Mutations in a nanobody designed against Synchytrium Pcc1

The target is the transcription factor Pcc1 from Synchytrium, or possibly one domain of it. The binding site spans a β-strand, the helical surface beside it and nearby loops. The binder is a nanobody, and residues are numbered sequentially along each chain, not by an antibody scheme. All structures and outcomes here are computed, and no affinity has been measured.

Target sequence: MTSNASLPYKAELHIPFPTSRQAHIARTVLQVDKDPRPSESNKELAVLDGNVLHVIYRANSLKLARAAVNGFMDHVILVIQTLESFDDEAAI

Starting nanobody: QVQLQESGGGLVQAGGSLRLSCAASGGPNFIAALAWFRQAPGKAREFAAGIIVRSGDTDYEDSVKGRFTISRDNAKNTMYLQMNSLKPEDTAVYYCAASLFYMEVNNEPIVKYQYWGKGTQVTVSS

Structure prediction before any mutation:
Amino acid sequence: MTSNASLPYKAELHIPFPTSRQAHIARTVLQVDKDPRPSESNKELAVLDGNVLHVIYRANSLKLARAAVNGFMDHVILVIQTLESFDDEAAI
Amino acid sequence: QVQLQESGGGLVQAGGSLRLSCAASGGPNFIAALAWFRQAPGKAREFAAGIIVRSGDTDYEDSVKGRFTISRDNAKNTMYLQMNSLKPEDTAVYYCAASLFYMEVNNEPIVKYQYWGKGTQVTVSS
């Protein structure tokens, strides 16, 4: 675990889902990406109250924090759109 | 999937007012942020006004501050842009945009919009 002092720049995403089930599926899918340079950045994912996926990136530079979040954002969009297409039958 | 439909555009004299509406429908997903963008002839599309759904925080491009007001209905199905003291430079196609998530980098908000309306024309004559 890397302390905040060694990775001082933080980026946060709050991603609401219609159900807790979708939030947990999204967390599982998005968590498989490994940090390529863990001494320079990491991410933490958790599902919080109200079916919100909370993502925290920490990095040793602002440039890296922005780059990591921008790349992750494209994956989040894909996951959300996929869940809209395939999971509506299970929602009953 | 979220669908956005603008209305309320038209022709108005300089100094006049218009109120744009953006109706959201279709998607099961929570909307985290909403905005109005505009594109004047021959120019890039630019941010005009935005609102973060969770906090209610608003933001405005400098050229429209004090003249434009973004708001949202309590039923949360419709966003509005009240445009007062209109100038010929406000002539543009106005687009409603929505984002599924909201982010901050080092406490600075960043929003990327995934859903866009077709736009509504606003023409301000002198």
């Amino acid at each position: 675990m890397t302390s905040n002092a060694s990775l001082p720049y933080k980026a946060e995403l709050h991603i609401p889902f219609p159900t807790s089930r979708q939030a947990h599926i999204a967390r599982t899918v998005l968590q498989v990406d490994k940090d390529p340079r863990p001494s320079e950045s990491n991410k933490e994912l958790a599902v919080l109250d109200g079916n919100v996926l909370h993502v925290i990136y920490r990095a040793n530079s602002l440039k890296l924090a922005r780059a990591a979040v921008n790349g992750f954002m494209d994956h989040v969009i894909l996951v959300i759109q996929t869940l809209e297409s395939f999971d509506d039958e299970a929602a009953i | 999937q979220v669908q956005l439909q603008e209305s309320g555009g038209g022709l108005v004299q300089a100094g006049g007012s218009l109120r744009l509406s953006c109706a959201a429908s279709g998607g099961p997903n929570f909307i985290a942020a909403l905005a109005w963008f505009r594109q004047a002839p021959g120019k890039a599309r630019e941010f005009a006004a935005g609102i973060i759904v969770r906090s209610g925080d608003t933001d405005y491009e400098d050229s429209v501050k004090g003249r434009f007001t973004i708001s949202r209905d309590n039923a949360k199905n419709t966003m509005y842009l009240q445009m007062n003291s209109l100038k010929p430079e406000d002539t543009a196609v106005y687009y409603c945009a929505a984002s599924l998530f909201y982010m901050e980098v080092n406490n600075e908000p960043i929003v990327k919009y995934q859903y866009w309306g077709k736009g509504t024309q606003v023409t301000v004559s002198s």

In the starting design, CDR3 residues Y102, E104 and N106 form backbone hydrogen bonds with H14, E12 and K10 of the target strand. Between them, binder F101, M103 and V105 reach across the strand and helices. CDR1 touches target P16 and E84. Each variant is made from and compared with the reference, the best design up to that point.

The first variant, R54Y with Q114I, leaves predicted binding about the same. R54 in CDR2 only grazes target H14, and tyrosine finds no lasting partner. In CDR3, isoleucine rests against target I77 as glutamine did. The hydrogen bond from binder N29 to target E84 and the contact of V105 with target R66 disappear at no apparent net cost.

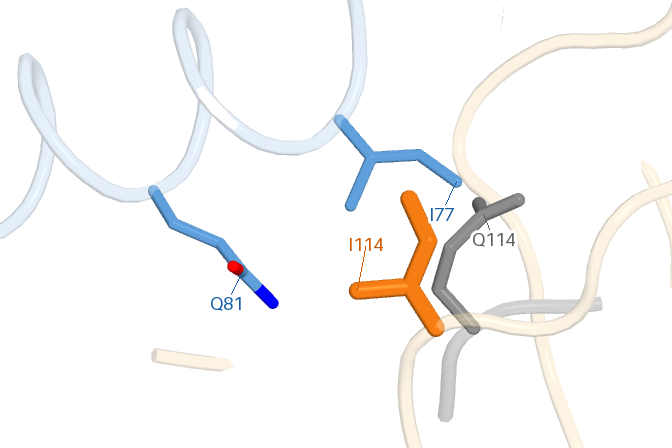
Q114I beside target I77 and Q81, with the old side chain gray, the new one orange and target residues blue. In every panel, a dashed line is a polar contact in that particular model; the text follows the consensus of the predictions, so the two can differ.

M103K with N106H is predicted to diminish binding. M103 lies against target L13, V69 and M73, while N106 pairs with the backbone of target K10. The variant cannot be placed reliably, so its contacts are unknown. A charged lysine on that hydrophobic patch is a plausible cause, although N106H may contribute.

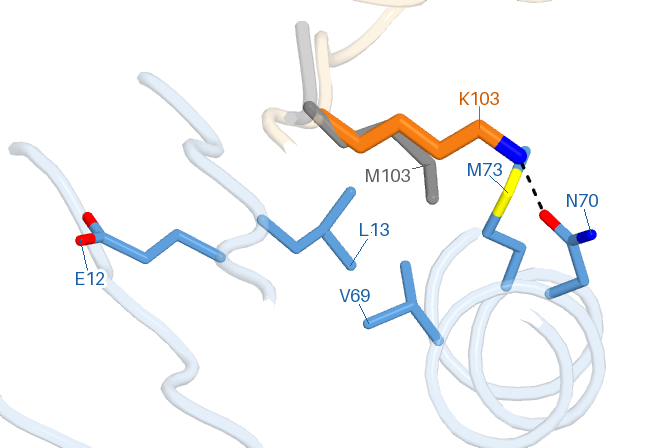
M103K with target E12, L13, V69, N70 and M73.

F101K with N106T ranks worse, and its position on the target is uncertain. F101 occupies a nonpolar groove formed by target L13, I15, M73, V76 and I77, where a charge would probably be costly to bury. Threonine could in principle keep the backbone bond at 106, but its effect cannot be separated.

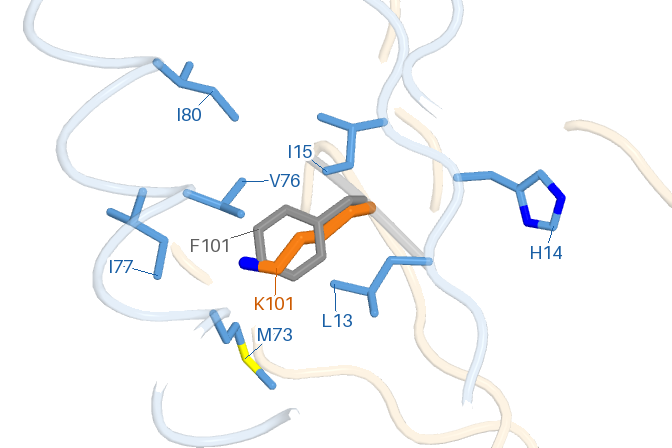
F101K, laid onto the earlier design's pose, with target L13, H14, I15, M73, V76, I77 and I80.

F101W with M103K is expected to be a weaker binder, again without a dependable model of the complex. M103K has now accompanied a decline with N106 both changed and intact, which strengthens the case against it. Tryptophan may be too bulky for the groove, but this pairing cannot show that.

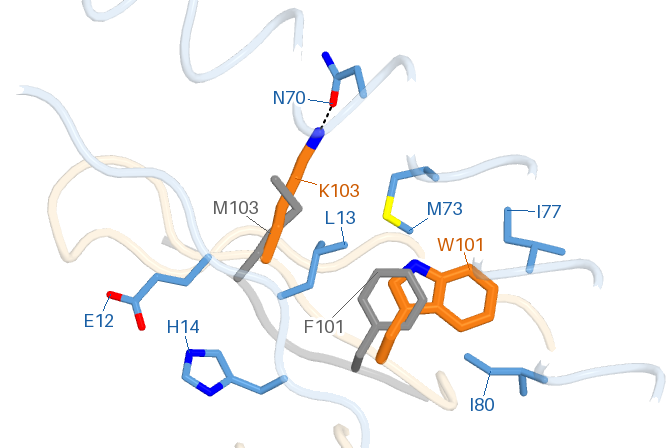
F101W and M103K with target E12, L13, H14, N70, M73, I77 and I80.

R54G with Y115Q ranks level with the reference. R54 only brushes target H14, and Y115 in CDR3 is just as marginal at target E84. Neither replacement keeps a stable contact, suggesting that these large side chains contribute little here.

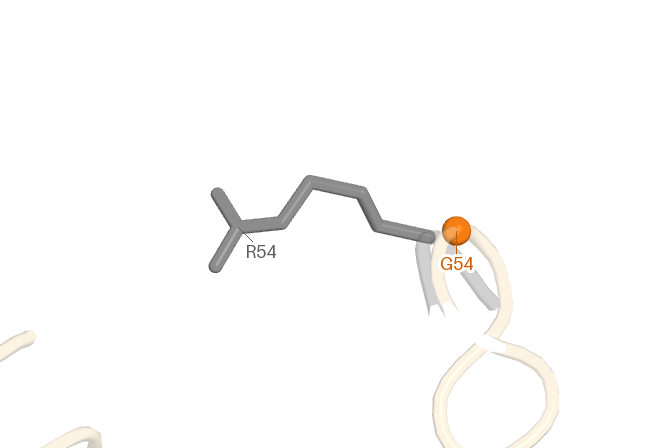
R54G, with the old binder laid onto the new pose and no target residue near enough to draw.

M103N with Q114V is less likely to bind, by the model, which finds no trustworthy placement. Position 114, next to target I77, has already accepted the similar isoleucine. The likelier cause is therefore the short, polar asparagine, which is poorly suited to cover target L13, V69 and M73.

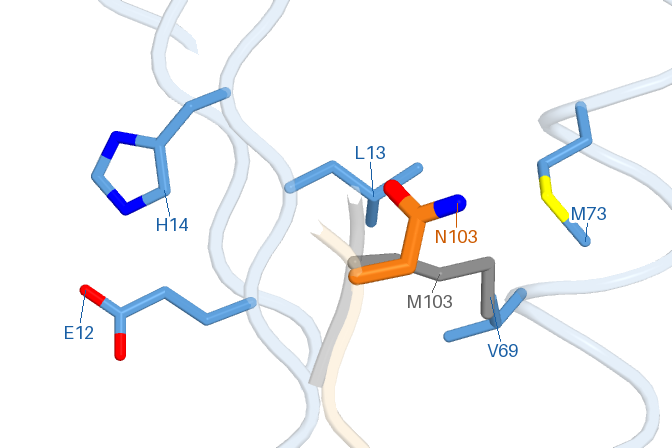
M103N with target E12, L13, H14, V69 and M73.

N29R with R54G has no clear effect on predicted binding. In CDR1, arginine gives up the hydrogen bond from N29 to target E84, and G54 stays out of contact. CDR3 also readjusts. Binder F101 trades target I15 for I80, N106 gains target Y9 and I110 gains target M73, while Y102 loses its backbone bond and V105 leaves target R66. These changes may offset one another.

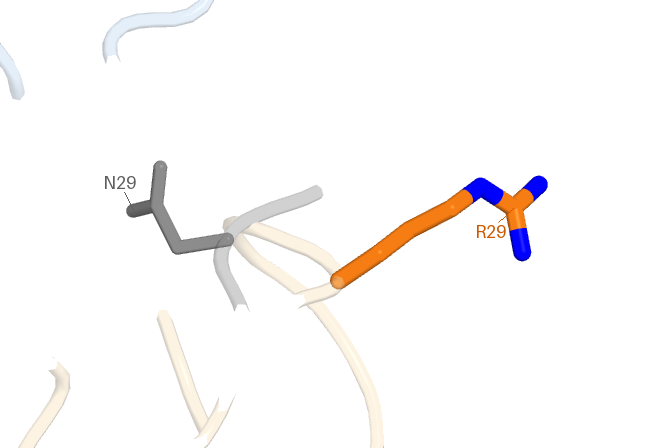
N29R, with the old binder laid onto the new pose and no target residue within drawing range.

F101Y with K112R ranks about the same. Tyrosine keeps target L13 and M73 but loses the rest of the groove. In CDR3, K112 lay against target M73, whereas arginine hydrogen-bonds to target N70. Binder M103 loses target M73, and CDR1 rearranges, with F30 moving from target P16 to I80 and E84. The new contacts may compensate for the thinner coverage of the groove.

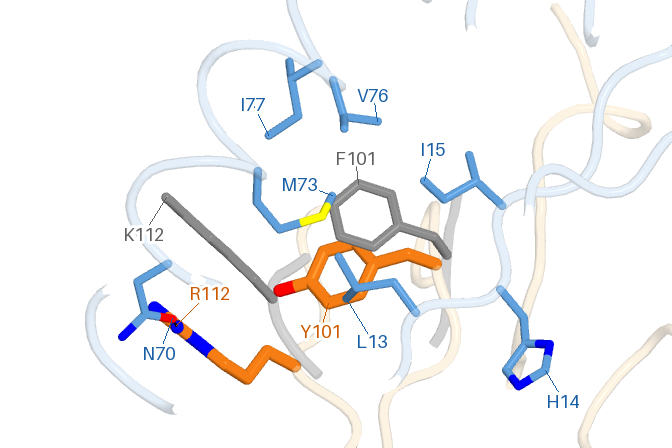
F101Y and K112R with target L13, H14, I15, N70, M73, V76 and I77.

F101M with V111S is predicted to boost binding greatly and becomes the reference. Methionine retains target I15, M73 and V76 but not L13 or I77, and binder V105 gains target V69. Position 111 in CDR3 has no persistent target contact before or after. The contacts alone do not explain so large a gain. A flexible methionine may fit the groove more comfortably than a rigid ring, or serine may favor the loop's bound shape.

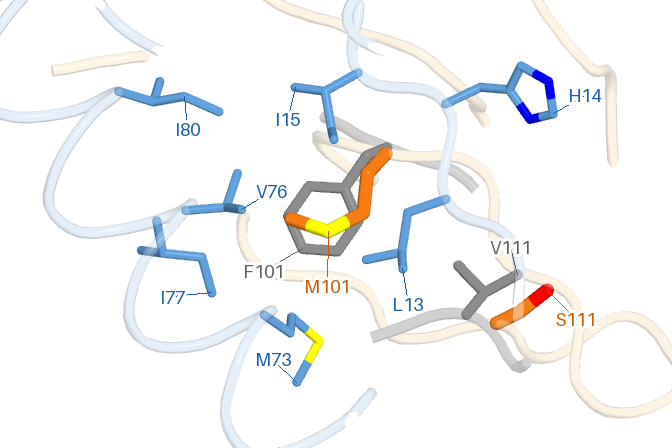
F101M and V111S with target L13, H14, I15, M73, V76, I77 and I80.

M101F with N106G ranks far worse. Phenylalanine recovers target L13 and I77, glycine keeps the backbone bond to target K10, and binder V105 exchanges target V69 for A11. Touching more of the groove evidently does not ensure a better rank. Because S111 is still present, the result fits a preference for methionine at 101, although glycine could also loosen the loop.

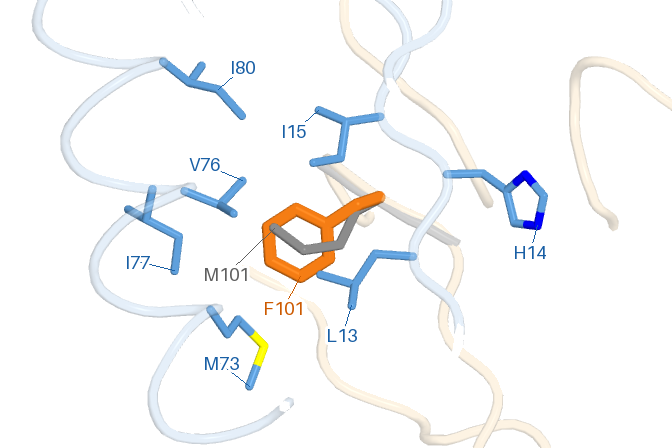
M101F with target L13, H14, I15, M73, V76, I77 and I80.

M103L with V105S is predicted to bind more weakly. Leucine holds target L13 and V69 but loses M73, and serine leaves target R66 and V69 for A11. Elsewhere, binder M101 gains target L13, N107 gains target L62, and E108 forms a salt bridge with target R66. These additions apparently fail to make up for the reduced nonpolar cover at 103 and 105.

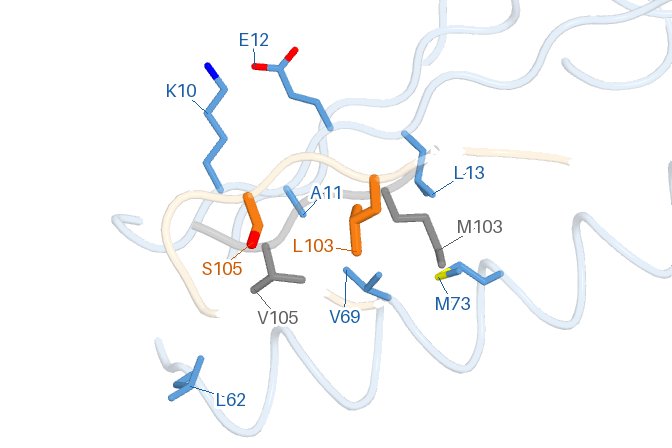
M103L and V105S with target K10, A11, E12, L13, L62, V69 and M73.

A32Q with K112L is neutral in the ranking. In CDR1, glutamine touches target P16 just as alanine does. Leucine gives up the contact of K112 with target M73, while binder V105 loses target V69 and Q114 loses target I77. These contacts appear to be of secondary importance.

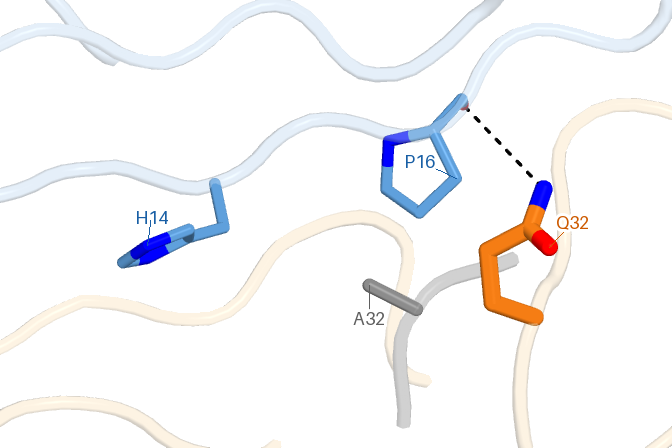
A32Q with target H14 and P16.

F30Y with E104T is expected to be a stronger binder, and both mutations are carried forward. In the reference, F30 sits among target F17, P18, I80 and E84. Tyrosine keeps these neighbors and adds a hydrogen bond to target Q22. Threonine preserves the backbone bond to target E12 while removing a negative charge close to that glutamate. Binder R54 also gains a hydrogen bond to the backbone of target D49. The added bonds and the relieved repulsion could each account for the gain.

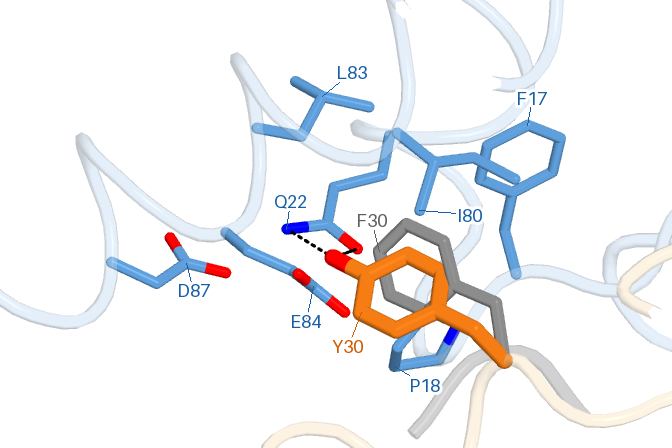
F30Y with target F17, P18, Q22, I80, L83, E84 and D87.

L100I with V105A is predicted to diminish binding. In CDR3, isoleucine adds target I77 to the contact that L100 makes with target I80. Alanine still touches target R66, as valine does, and binder R54 loses its bond to target D49. The smaller surface of alanine or the β-branching of isoleucine may be responsible, but the contacts do not settle it.

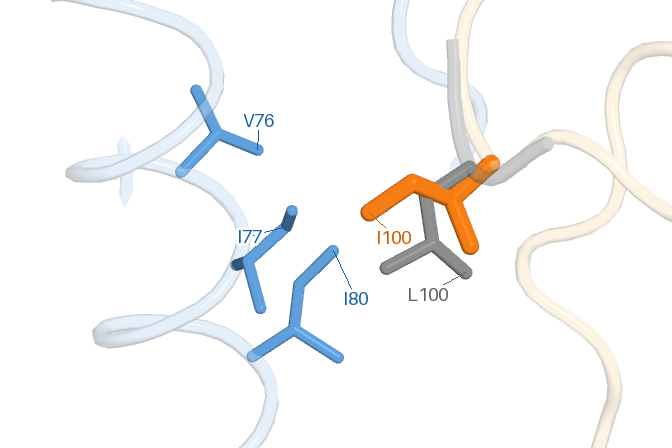
L100I with target V76, I77 and I80.

V105N with N106R is predicted to bind far more weakly. Asparagine at 105 leaves target R66 and hydrogen-bonds to the backbone of target K10, while R106 loses its pairing with that residue. The binder shifts, and Y30 loses its bond to target Q22. Binder T104 now bonds to target H14, and K112 forms a salt bridge with target D74. Disturbing this end of the strand pairing probably costs more than those polar contacts return.

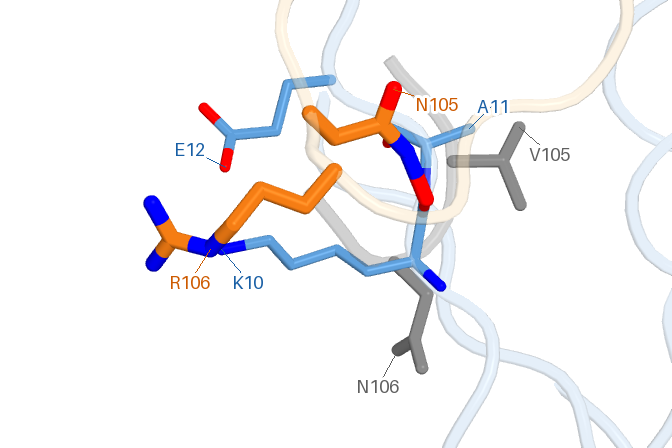
V105N and N106R with target K10, A11 and E12, the old binder laid onto the new pose.

L100Y with Y115M is predicted to bind more tightly and becomes the reference. Where leucine touches only target I80, tyrosine spans I77, I80 and E84 and hydrogen-bonds to E84. Y115 is at the fringe of target Q81, methionine there has no regular partner, and binder M101 loses target I15. Y100 is the likelier source of the gain, since its ring and hydroxyl suit a nonpolar surface with an acidic edge, though it is not tested alone.

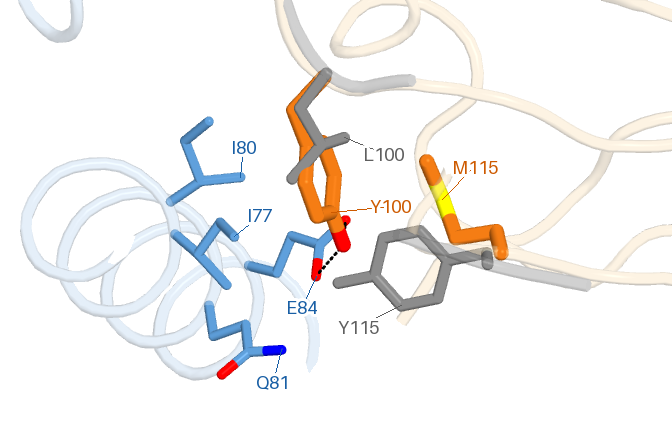
L100Y and Y115M with target I77, I80, Q81 and E84.

N29R with V105S ranks worse. Arginine touches target P18, as N29 does in this reference. Serine loses target R66 and only skims K10, A11 and L62, while binder M101 gains target L13. N29R was tolerated earlier and V105S has already accompanied a decline, so serine is the more probable cause.

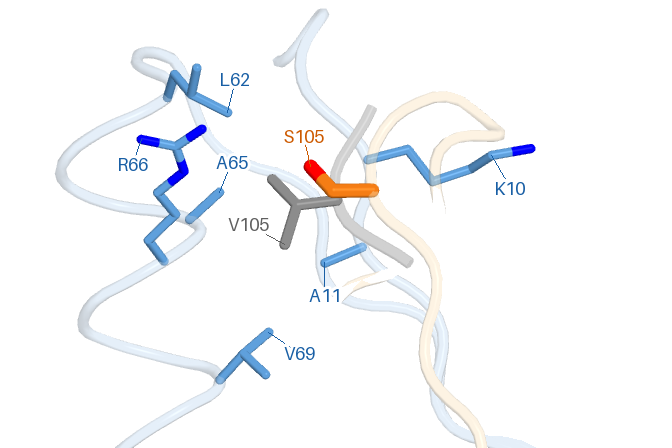
V105S with target K10, A11, L62, A65, R66 and V69.

The best design overall carries F30Y, L100Y, F101M, E104T, V111S and Y115M. It ranks far better than the start, and its interface is predicted with confidence.

Final nanobody: QVQLQESGGGLVQAGGSLRLSCAASGGPNYIAALAWFRQAPGKAREFAAGIIVRSGDTDYEDSVKGRFTISRDNAKNTMYLQMNSLKPEDTAVYYCAASYMYMTVNNEPISKYQMWGKGTQVTVSS

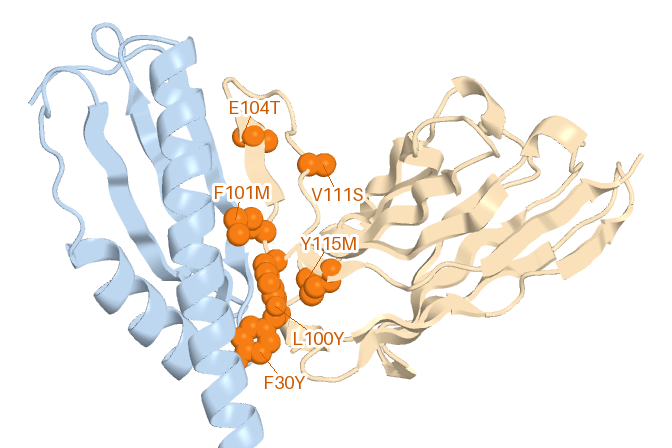
The final complex, with the target pale blue, the binder pale orange and side chains that differ from the start as orange spheres.

For this target, the predictions favor a CDR3 that pairs its backbone with target H14, E12 and K10 through positions 102, 104 and 106, with nonpolar side chains in between. The preferred set is a flexible methionine at 101 against target M73, V76 and I77, methionine at 103 against target L13 and M73, and valine at 105 against target R66. An uncharged residue at 104 appears to suit the neighboring target E12. Tyrosines at binder positions 30 and 100 cover the surface around target I80 and reach its polar rim, with Y30 bonding to target Q22 and D87 in the final model and Y100 to target E84.

The predictions disfavor lysine at binder position 101, charged or polar residues at 103, and smaller or polar residues at 105. Every variant that replaces M103, V105 or N106 ranks worse, so these are best kept, while positions 29, 32, 54, 112, 114 and 115 appear more tolerant. Because all mutations are made in pairs, each preference for a single position remains an inference.